The surface this binder covers on a glutathione S-transferase from Pseudomonadota is a patchwork of helices and loops, where aromatic rings, prolines and glycines lie among charged side chains, most of them acidic. The binder is a nanobody, and it meets that surface with its loops CDR1, CDR2 and CDR3.

Target sequence: MYKLYGSLGAASLAPHCVLEASGEPYEFIPVNISDEVERDPEYLKLNPHGRVPTLVMGGEVMMESAAISMYLADKHPEANLSPALDDPQRWEYLQWMTYLTNTLQETMLLKRYSSGYTTDTDTSAVSDSAATRLTQILHVLDAGLQKHVGPFFLGDNLSTVDIYLNMVLGWDPDIGAGASETKDWPNVRKNYDALFSRKDVAKILLENDFPGPVS

Starting nanobody: EVQLVESGGGLVQPGGSLRLSCAASGFTFSRYAMGWFRQAPGQEREFVALIRRNADRTDYSDSAKGRFTISRDNAKNTVYLQMNSLKPEDTGVYFCAAIWFGPGLLSERFADYWGQGTQVTVSS

Backbone model:
């Protein structure tokens, strides 16, 4: 039985969606990741940074949202959320998953949580630089989504890439989750709109209060 | 221009009640979680209560559980905090906040918009 340590709306969202889609039994264990709350020493044994997500599976403990999401999707191929190792699209899947966690997510954190990236009390230089980089990243993502027929990064079928993309973009009220500003990136908007077509994913998005259509 | 305007603060005896209101404008109120935070003299601002955008989930600090109730009226763009069984340690400035989707919804760090605050004083 899987245990997913998470916080609603946080980086646990993507692996949570993959777990639900897997059909496997799991427990979602909430962790308070507020800066004002000292971390439980027992939780720090599982995740040394005191962050989420953390996956516990038997005696093994795994951190890193993208790694957990990819592992679970590969472990449960019946969920149809990742291409197999020998699939012609496997290299695209790996490219985009890495781009999303290494390039998009980090830039989003610089923009949204700038105080963690500078000792200056005026964080605007960091957030302004990150906002410019996000615009460039969105152009790359929008162009990447244009490559295939269909609304998803790999074509007609939703994968972990699309879930991860929308988790990260959802953190910014100006850009993601169907915000009006995404009109400059129509393929990103189309991807977001199509995300809710898969009921198992949509269930978890709604449970996490993801900013999107409500019934 | 985004505005969050708190009202309903005041002086009250221990054991008394107050109902705070926060009227919002300048943003799509129904897409934000709404929260109440407070700051006692000489203290950092601390979380009190949160209500999710669909009003289907609420969160409370340990000190607020059982005594305070957060609610929202999306048609009036207003969030409320009913405070019962007030204690002197509840004294402080109470701030309304609009909080977008993301990690750490219980932290002031993640609030996108703030009101100017309303004073609550509990003393005999």

Residues are numbered sequentially along each chain, not by an antibody scheme. However believable they seem, the structures and binding effects described here are predicted, not measured. Each step edits the template, meaning the best design so far, and all edits are to the binder.

Problem: W100L and F101S change two neighbours in CDR3. Trp100 hydrogen-bonds to the backbone of target Gly170 and rests against Trp171, Asp172, Pro173 and Pro211. Phe101 sits among target Gly9, Gly170, Trp171, Asp209, Phe210 and Pro211. How does the design fare?

Solution: It ranks far lower, and the template stays. The model cannot place the binder reliably. Losing both rings probably removes much of the packing, though this step cannot divide the blame.

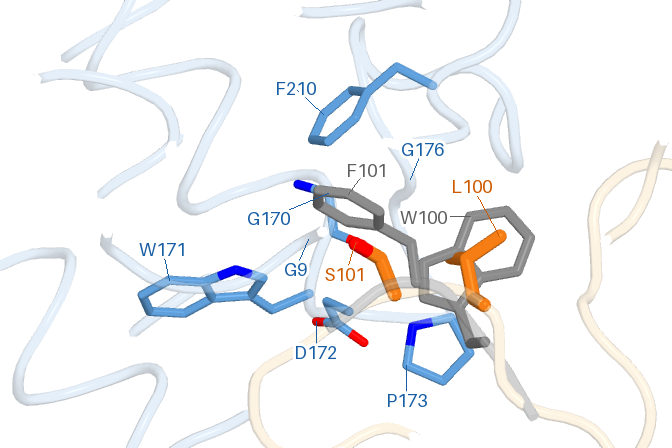
W100L and F101S near target Gly170, Trp171, Pro173 and Phe210, with old side chains gray, new ones orange and target residues blue. The close-ups each come from a single predicted structure, whose polar contacts are dashed; the discussion ignores those that don't recur across predictions.

Problem: F110N replaces a CDR3 phenylalanine that lies against target Tyr113. What does a small amide do there?

Solution: The design ranks higher and becomes the template. Asn110 still lies against Tyr113, so the contacts do not explain the gain.

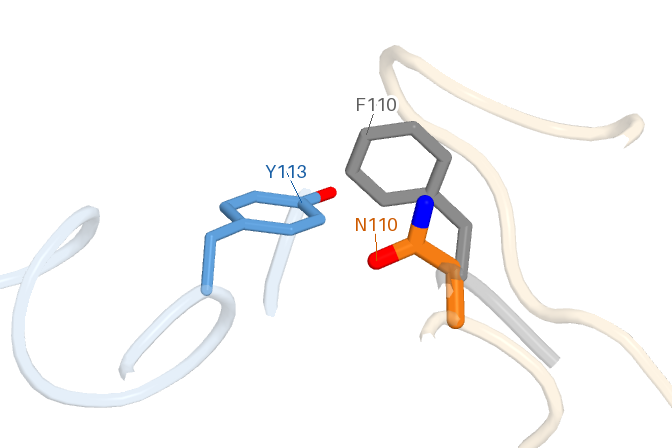
F110N beside target Tyr113.

Problem: F101L puts leucine where the binder's ring meets target Gly9, Gly170, Trp171 and Asp209 through Pro211. Which way does the ranking go?

Solution: Far lower, so the edit is dropped. Leu101 keeps target Gly170, Asp209 and Phe210 but misses the rest, and binder Arg53 loses its hydrogen bond to the Phe210 backbone. The site seems to need a broad ring as well as hydrophobicity.

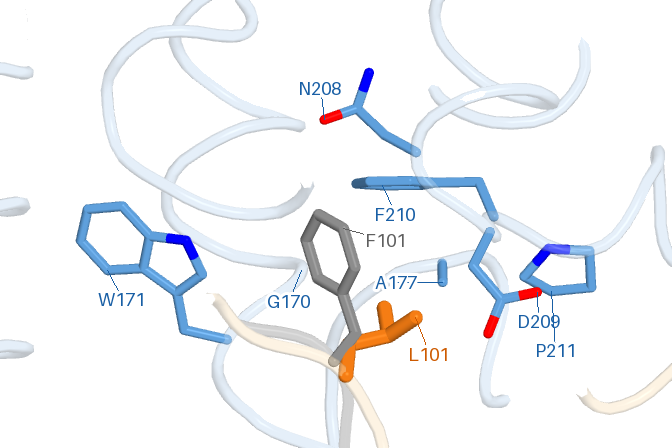
F101L among target Gly170, Trp171, Asp209, Phe210 and Pro211.

Problem: R57S shortens a CDR2 arginine that touches target Glu207 and hydrogen-bonds to its backbone, while N110E alters the residue resting on target Tyr113. What follows?

Solution: By the model, this design is less likely to bind, and neither edit is kept. Ser57 only grazes target Leu8, and Glu110 stays on Tyr113. Binder Arg31 and Asn54 gain hydrogen bonds to target Gly212 and Asp209, respectively. The cost may lie in losing Glu207, in making the binder more negative near an acidic surface, or both.

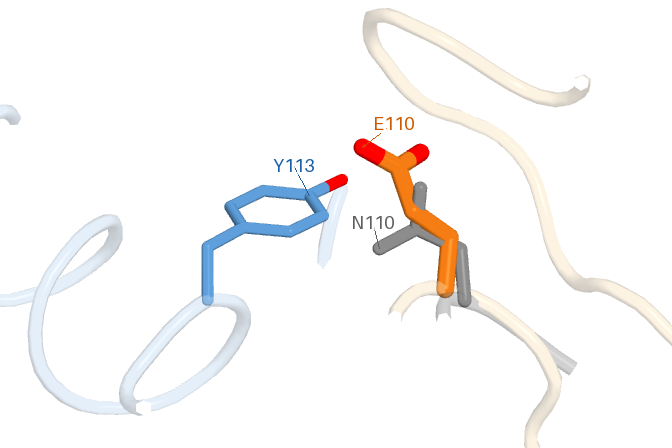
N110E next to target Tyr113.

Problem: F101E swaps in a carboxylate for the ring lying among target Gly9, Gly170, Trp171 and Asp209 through Pro211. What is the effect?

Solution: The design ranks far lower and is set aside, with no dependable bound arrangement. Burying a negative charge among rings and beside target Asp209 is probably costly, as is the lost packing.

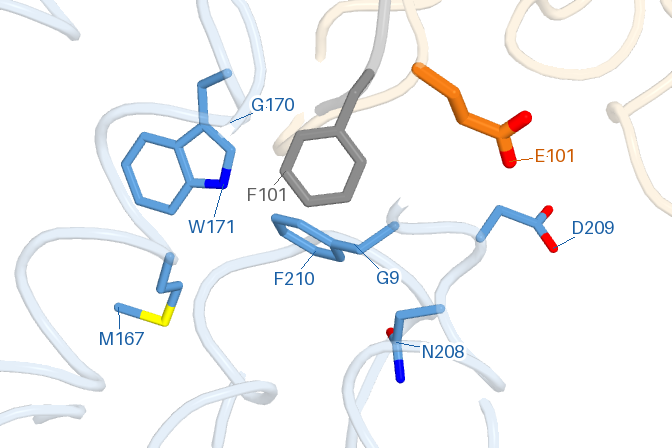
F101E with target Gly9, Trp171, Asp209 and Phe210.

Problem: T28I and R31Y both fall in CDR1. Thr28 has no lasting contact with the target, and Arg31 hydrogen-bonds to the backbone of target Ala177. How does the pair compare with the template?

Solution: It ranks about level, so the template stands. Ile28 likewise finds no steady partner, while Tyr31 leans on target Ala177 and Gly212. The new packing may roughly repay the lost hydrogen bond.

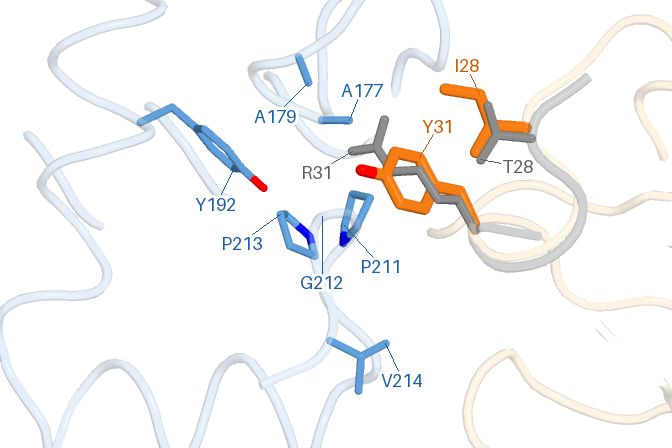
T28I and R31Y, shown with target Ala177, Gly212 and Val214.

Problem: W100L now comes alone, removing the indole that bonds to the target's Gly170 backbone and covers Trp171, Asp172, Pro173 and Pro211. What happens?

Solution: The result ranks lower, and Trp100 stays. Leu100 reaches only target Pro211. Elsewhere, binder Arg53, Pro103 and Ser107 lose contacts with target Phe210, Trp171 and Glu36, respectively. New hydrogen bonds from binder Arg31 and a salt bridge from binder Arg52 apparently cannot make up for a side chain with neither the indole's breadth nor its NH donor.

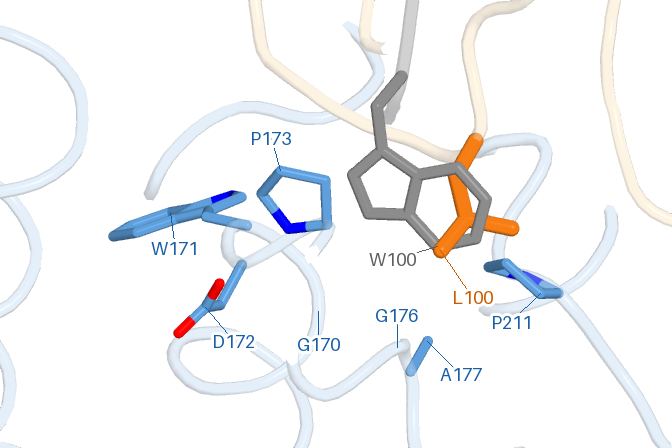
W100L near target Gly170, Trp171, Asp172, Pro173 and Pro211.

Problem: P103F exchanges a CDR3 proline, nestled against target Ala10, Tyr113 and Trp171, for an aromatic residue. Where does this design rank?

Solution: It falls far below the template and is discarded. Phe103 keeps target Trp171 but trades Ala10 and Tyr113 for target Leu109 and Arg112, and binder Arg53 loses its bond to target Phe210. Proline likely offers both a compact fit and a backbone restraint that shapes the loop.

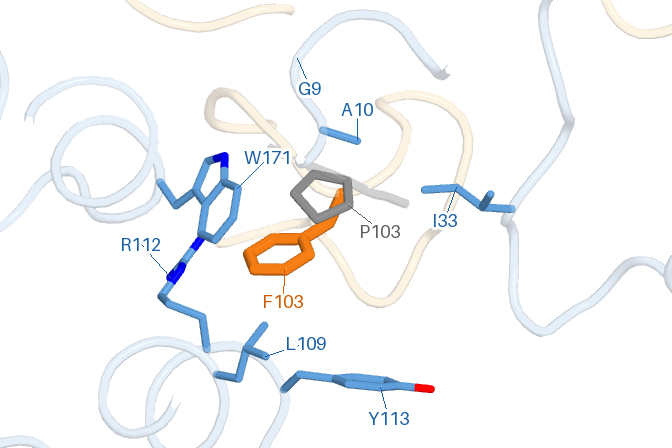
P103F among target Ala10, Leu109, Arg112, Tyr113 and Trp171.

Problem: F101S by itself puts a small hydroxyl in place of the ring touching target Gly9, Gly170, Trp171 and Asp209 through Pro211. What does the model make of it?

Solution: Binding is far less likely by the model, and the edit is rejected. No trustworthy placement emerges even with binder Trp100 intact. Serine presumably leaves the site unfilled, which alone could account for the first step's result.

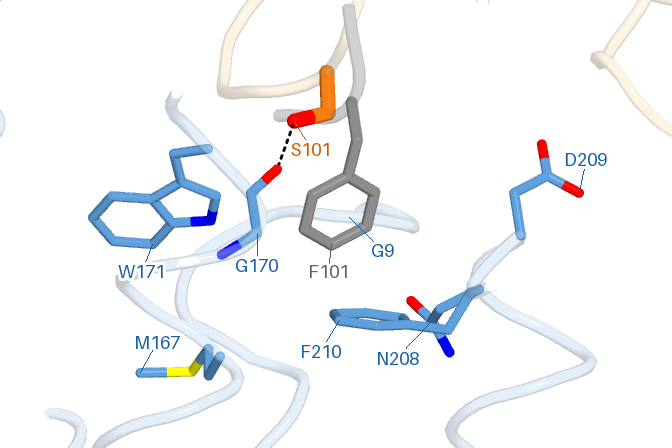
F101S with target Gly9, Gly170, Trp171 and Phe210.

Problem: R52H replaces a CDR2 arginine lying against target Asp209. How does histidine compare?

Solution: The ranking hardly moves, and the template is unchanged. His52 just brushes Asp209, while the backbone of binder Asn54 gains a hydrogen bond to it. These shifts may cancel, and a full positive charge seems unnecessary here.

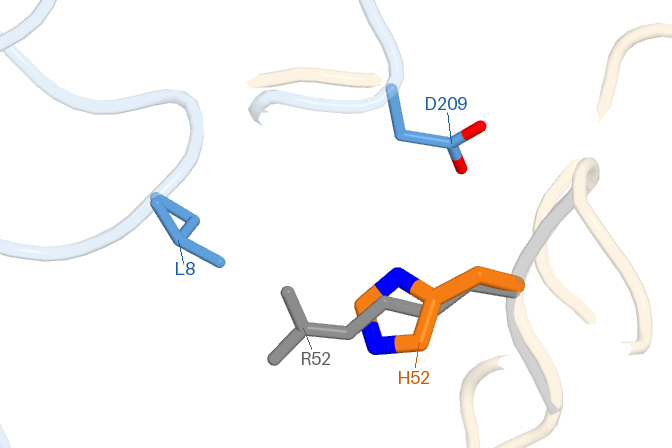
R52H beside target Leu8 and Asp209.

Problem: R31W substitutes an indole for the CDR1 side chain that hydrogen-bonds to the target's Ala177 backbone. What is the outcome?

Solution: By the model, the design is about as likely to bind, so Arg31 remains. Trp31 contacts target Gly178, Ala179 and Gly212, and binder Arg53 gains a bond to the Gly212 backbone. As with tyrosine, packing appears an even trade for the original bond.

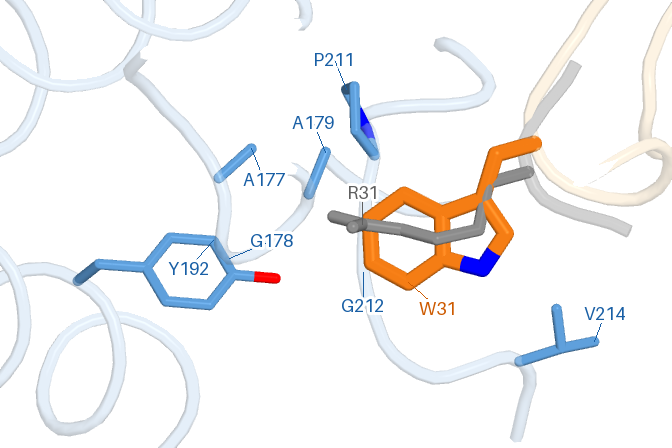
R31W near target Ala177, Gly178, Ala179 and Gly212.

Problem: R52Y puts tyrosine in place of the arginine resting on target Asp209. How does this step turn out?

Solution: It ranks higher, giving a template with both F110N and R52Y. Tyr52 keeps the Asp209 contact, and binder Phe101 adds target Asn208. Target Tyr113 gains packing from binder Arg109 and a hydrogen bond from binder Asn110, though binder Ser107 loses its bond to target Glu36. Tyrosine, longer than histidine and stiffer than arginine, may seat the loops better.

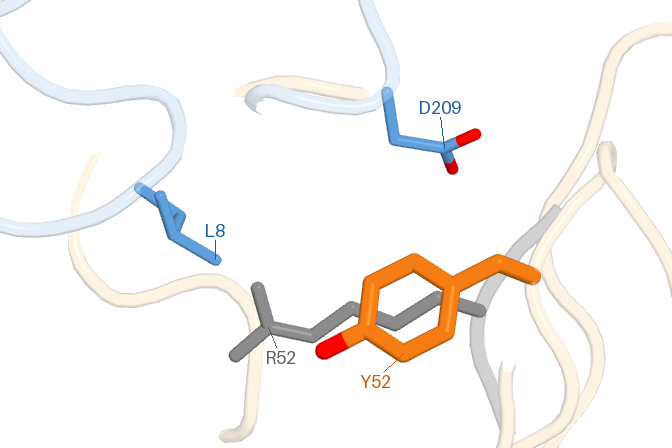
R52Y beside target Leu8 and Asp209.

Problem: F101L is applied to this template, whose Phe101 touches target Gly9, Gly170, Trp171 and Asn208 through Pro211. How does leucine fare in this setting?

Solution: The design ranks lower and is not kept. Leu101 holds only target Asp209. Binder Ser107 regains its bond to target Glu36, but the newly gained interactions with target Tyr113 disappear. Again leucine seems too small to span the site.

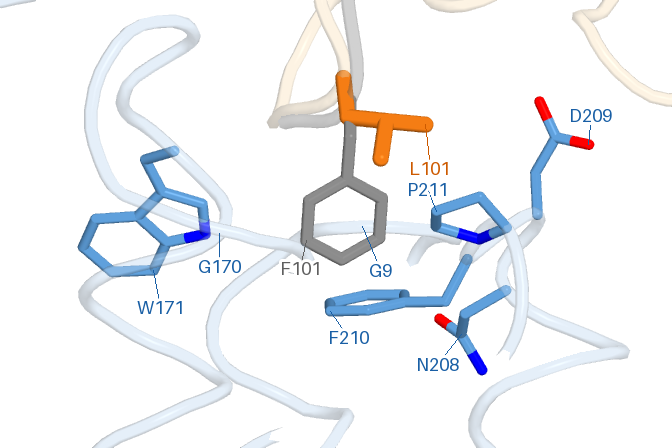
F101L among target Gly9, Trp171, Asn208, Asp209 and Phe210.

Problem: F101W enlarges the ring set among target Gly9, Gly170, Trp171 and Asn208 through Pro211, and E108S replaces a CDR3 glutamate that skims target Glu36. What do they do together?

Solution: The model finds this design more likely to bind, and both edits join the template. Trp101 extends the packing to target Leu13 and hydrogen-bonds to the backbones of Asn208 and Asp209. Ser108 bonds to Glu36 through both backbone and side chain. Binder Ser107 and Arg109 gain bonds to target Asp35 and Ser115, respectively, while target Tyr113 loses the Arg109 packing and Asn110 bond. A better-filled site and relief of acid-to-acid repulsion are both plausible causes, but neither edit is tested alone.

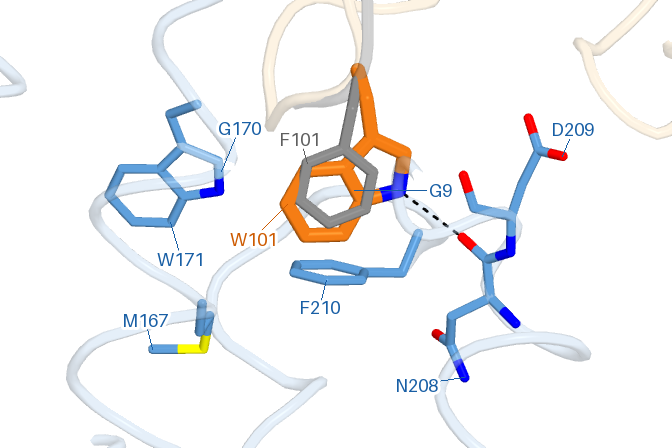
F101W among target Gly9, Trp171, Asn208, Asp209 and Phe210.

Problem: W100V and L106M both alter CDR3. Trp100 bonds to the target's Gly170 backbone and covers Trp171, Asp172, Pro173 and Pro211, while the backbone of Leu106 bonds to target Ser34. Where does this pair land?

Solution: It ranks far lower, and the template holds. Val100 touches only target Pro173, and Met106 has no persistent contact. Binder Asn54 and Trp101 let go of target Asp209, although new contacts form with target Met167, Gly9 and Arg112. Given the W100L result, losing the indole is a likely cause, but L106M may contribute.

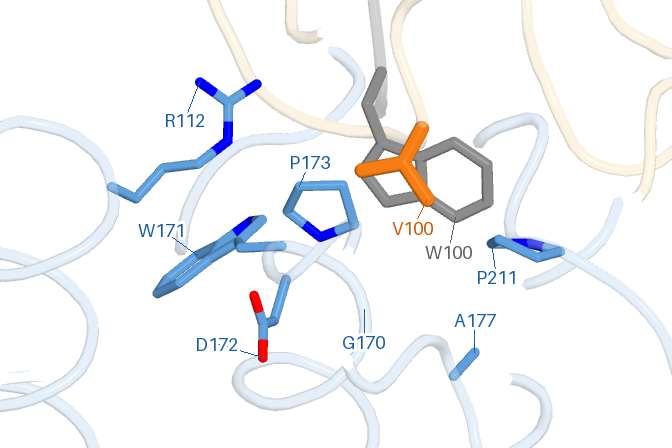
W100V near target Gly170, Trp171, Asp172, Pro173 and Pro211.

The best design overall carries R52Y, F101W, E108S and F110N. It ranks far higher than the start, and its interface is predicted with confidence.

Final nanobody: EVQLVESGGGLVQPGGSLRLSCAASGFTFSRYAMGWFRQAPGQEREFVALIYRNADRTDYSDSAKGRFTISRDNAKNTVYLQMNSLKPEDTGVYFCAAIWWGPGLLSSRNADYWGQGTQVTVSS

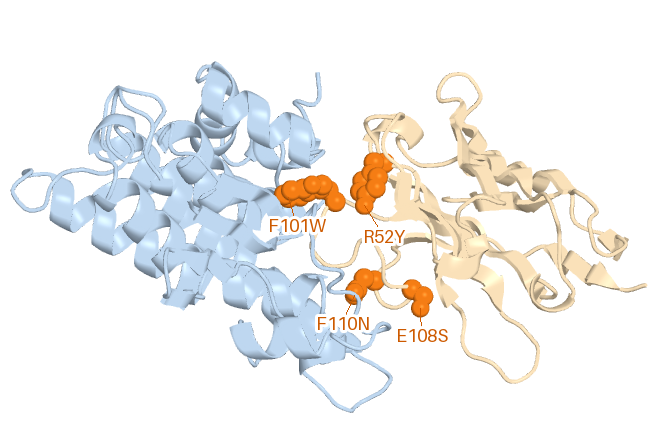
The whole final complex, with the target pale blue, the binder pale orange and side chains that differ from the start as orange spheres.

Against this target, the predictions favor a CDR3 built around two large aromatics and a proline. Binder Trp100 covers target Trp171 through Pro173 and bonds to the Gly170 backbone. Position 101 needs a broad ring between target Trp171 and the loop around Phe210, with tryptophan in the best design, and binder Pro103 fits against target Ala10, Tyr113 and Trp171.

Around that core, they favor binder Tyr52 on target Asp209, alongside the salt bridge from binder Arg53, and asparagine over phenylalanine at position 110. The best design meets the target's other acids with polar or basic residues: binder Arg57 at the Glu207 backbone, Ser108 at Glu36 and Arg109 at Asp35. Binder position 31 tolerates aromatics without clear benefit. The changes to avoid, by these predictions, are smaller aliphatic residues at 100, leucine, serine or glutamate at 101, phenylalanine at 103, and the pairing of R57S with N110E.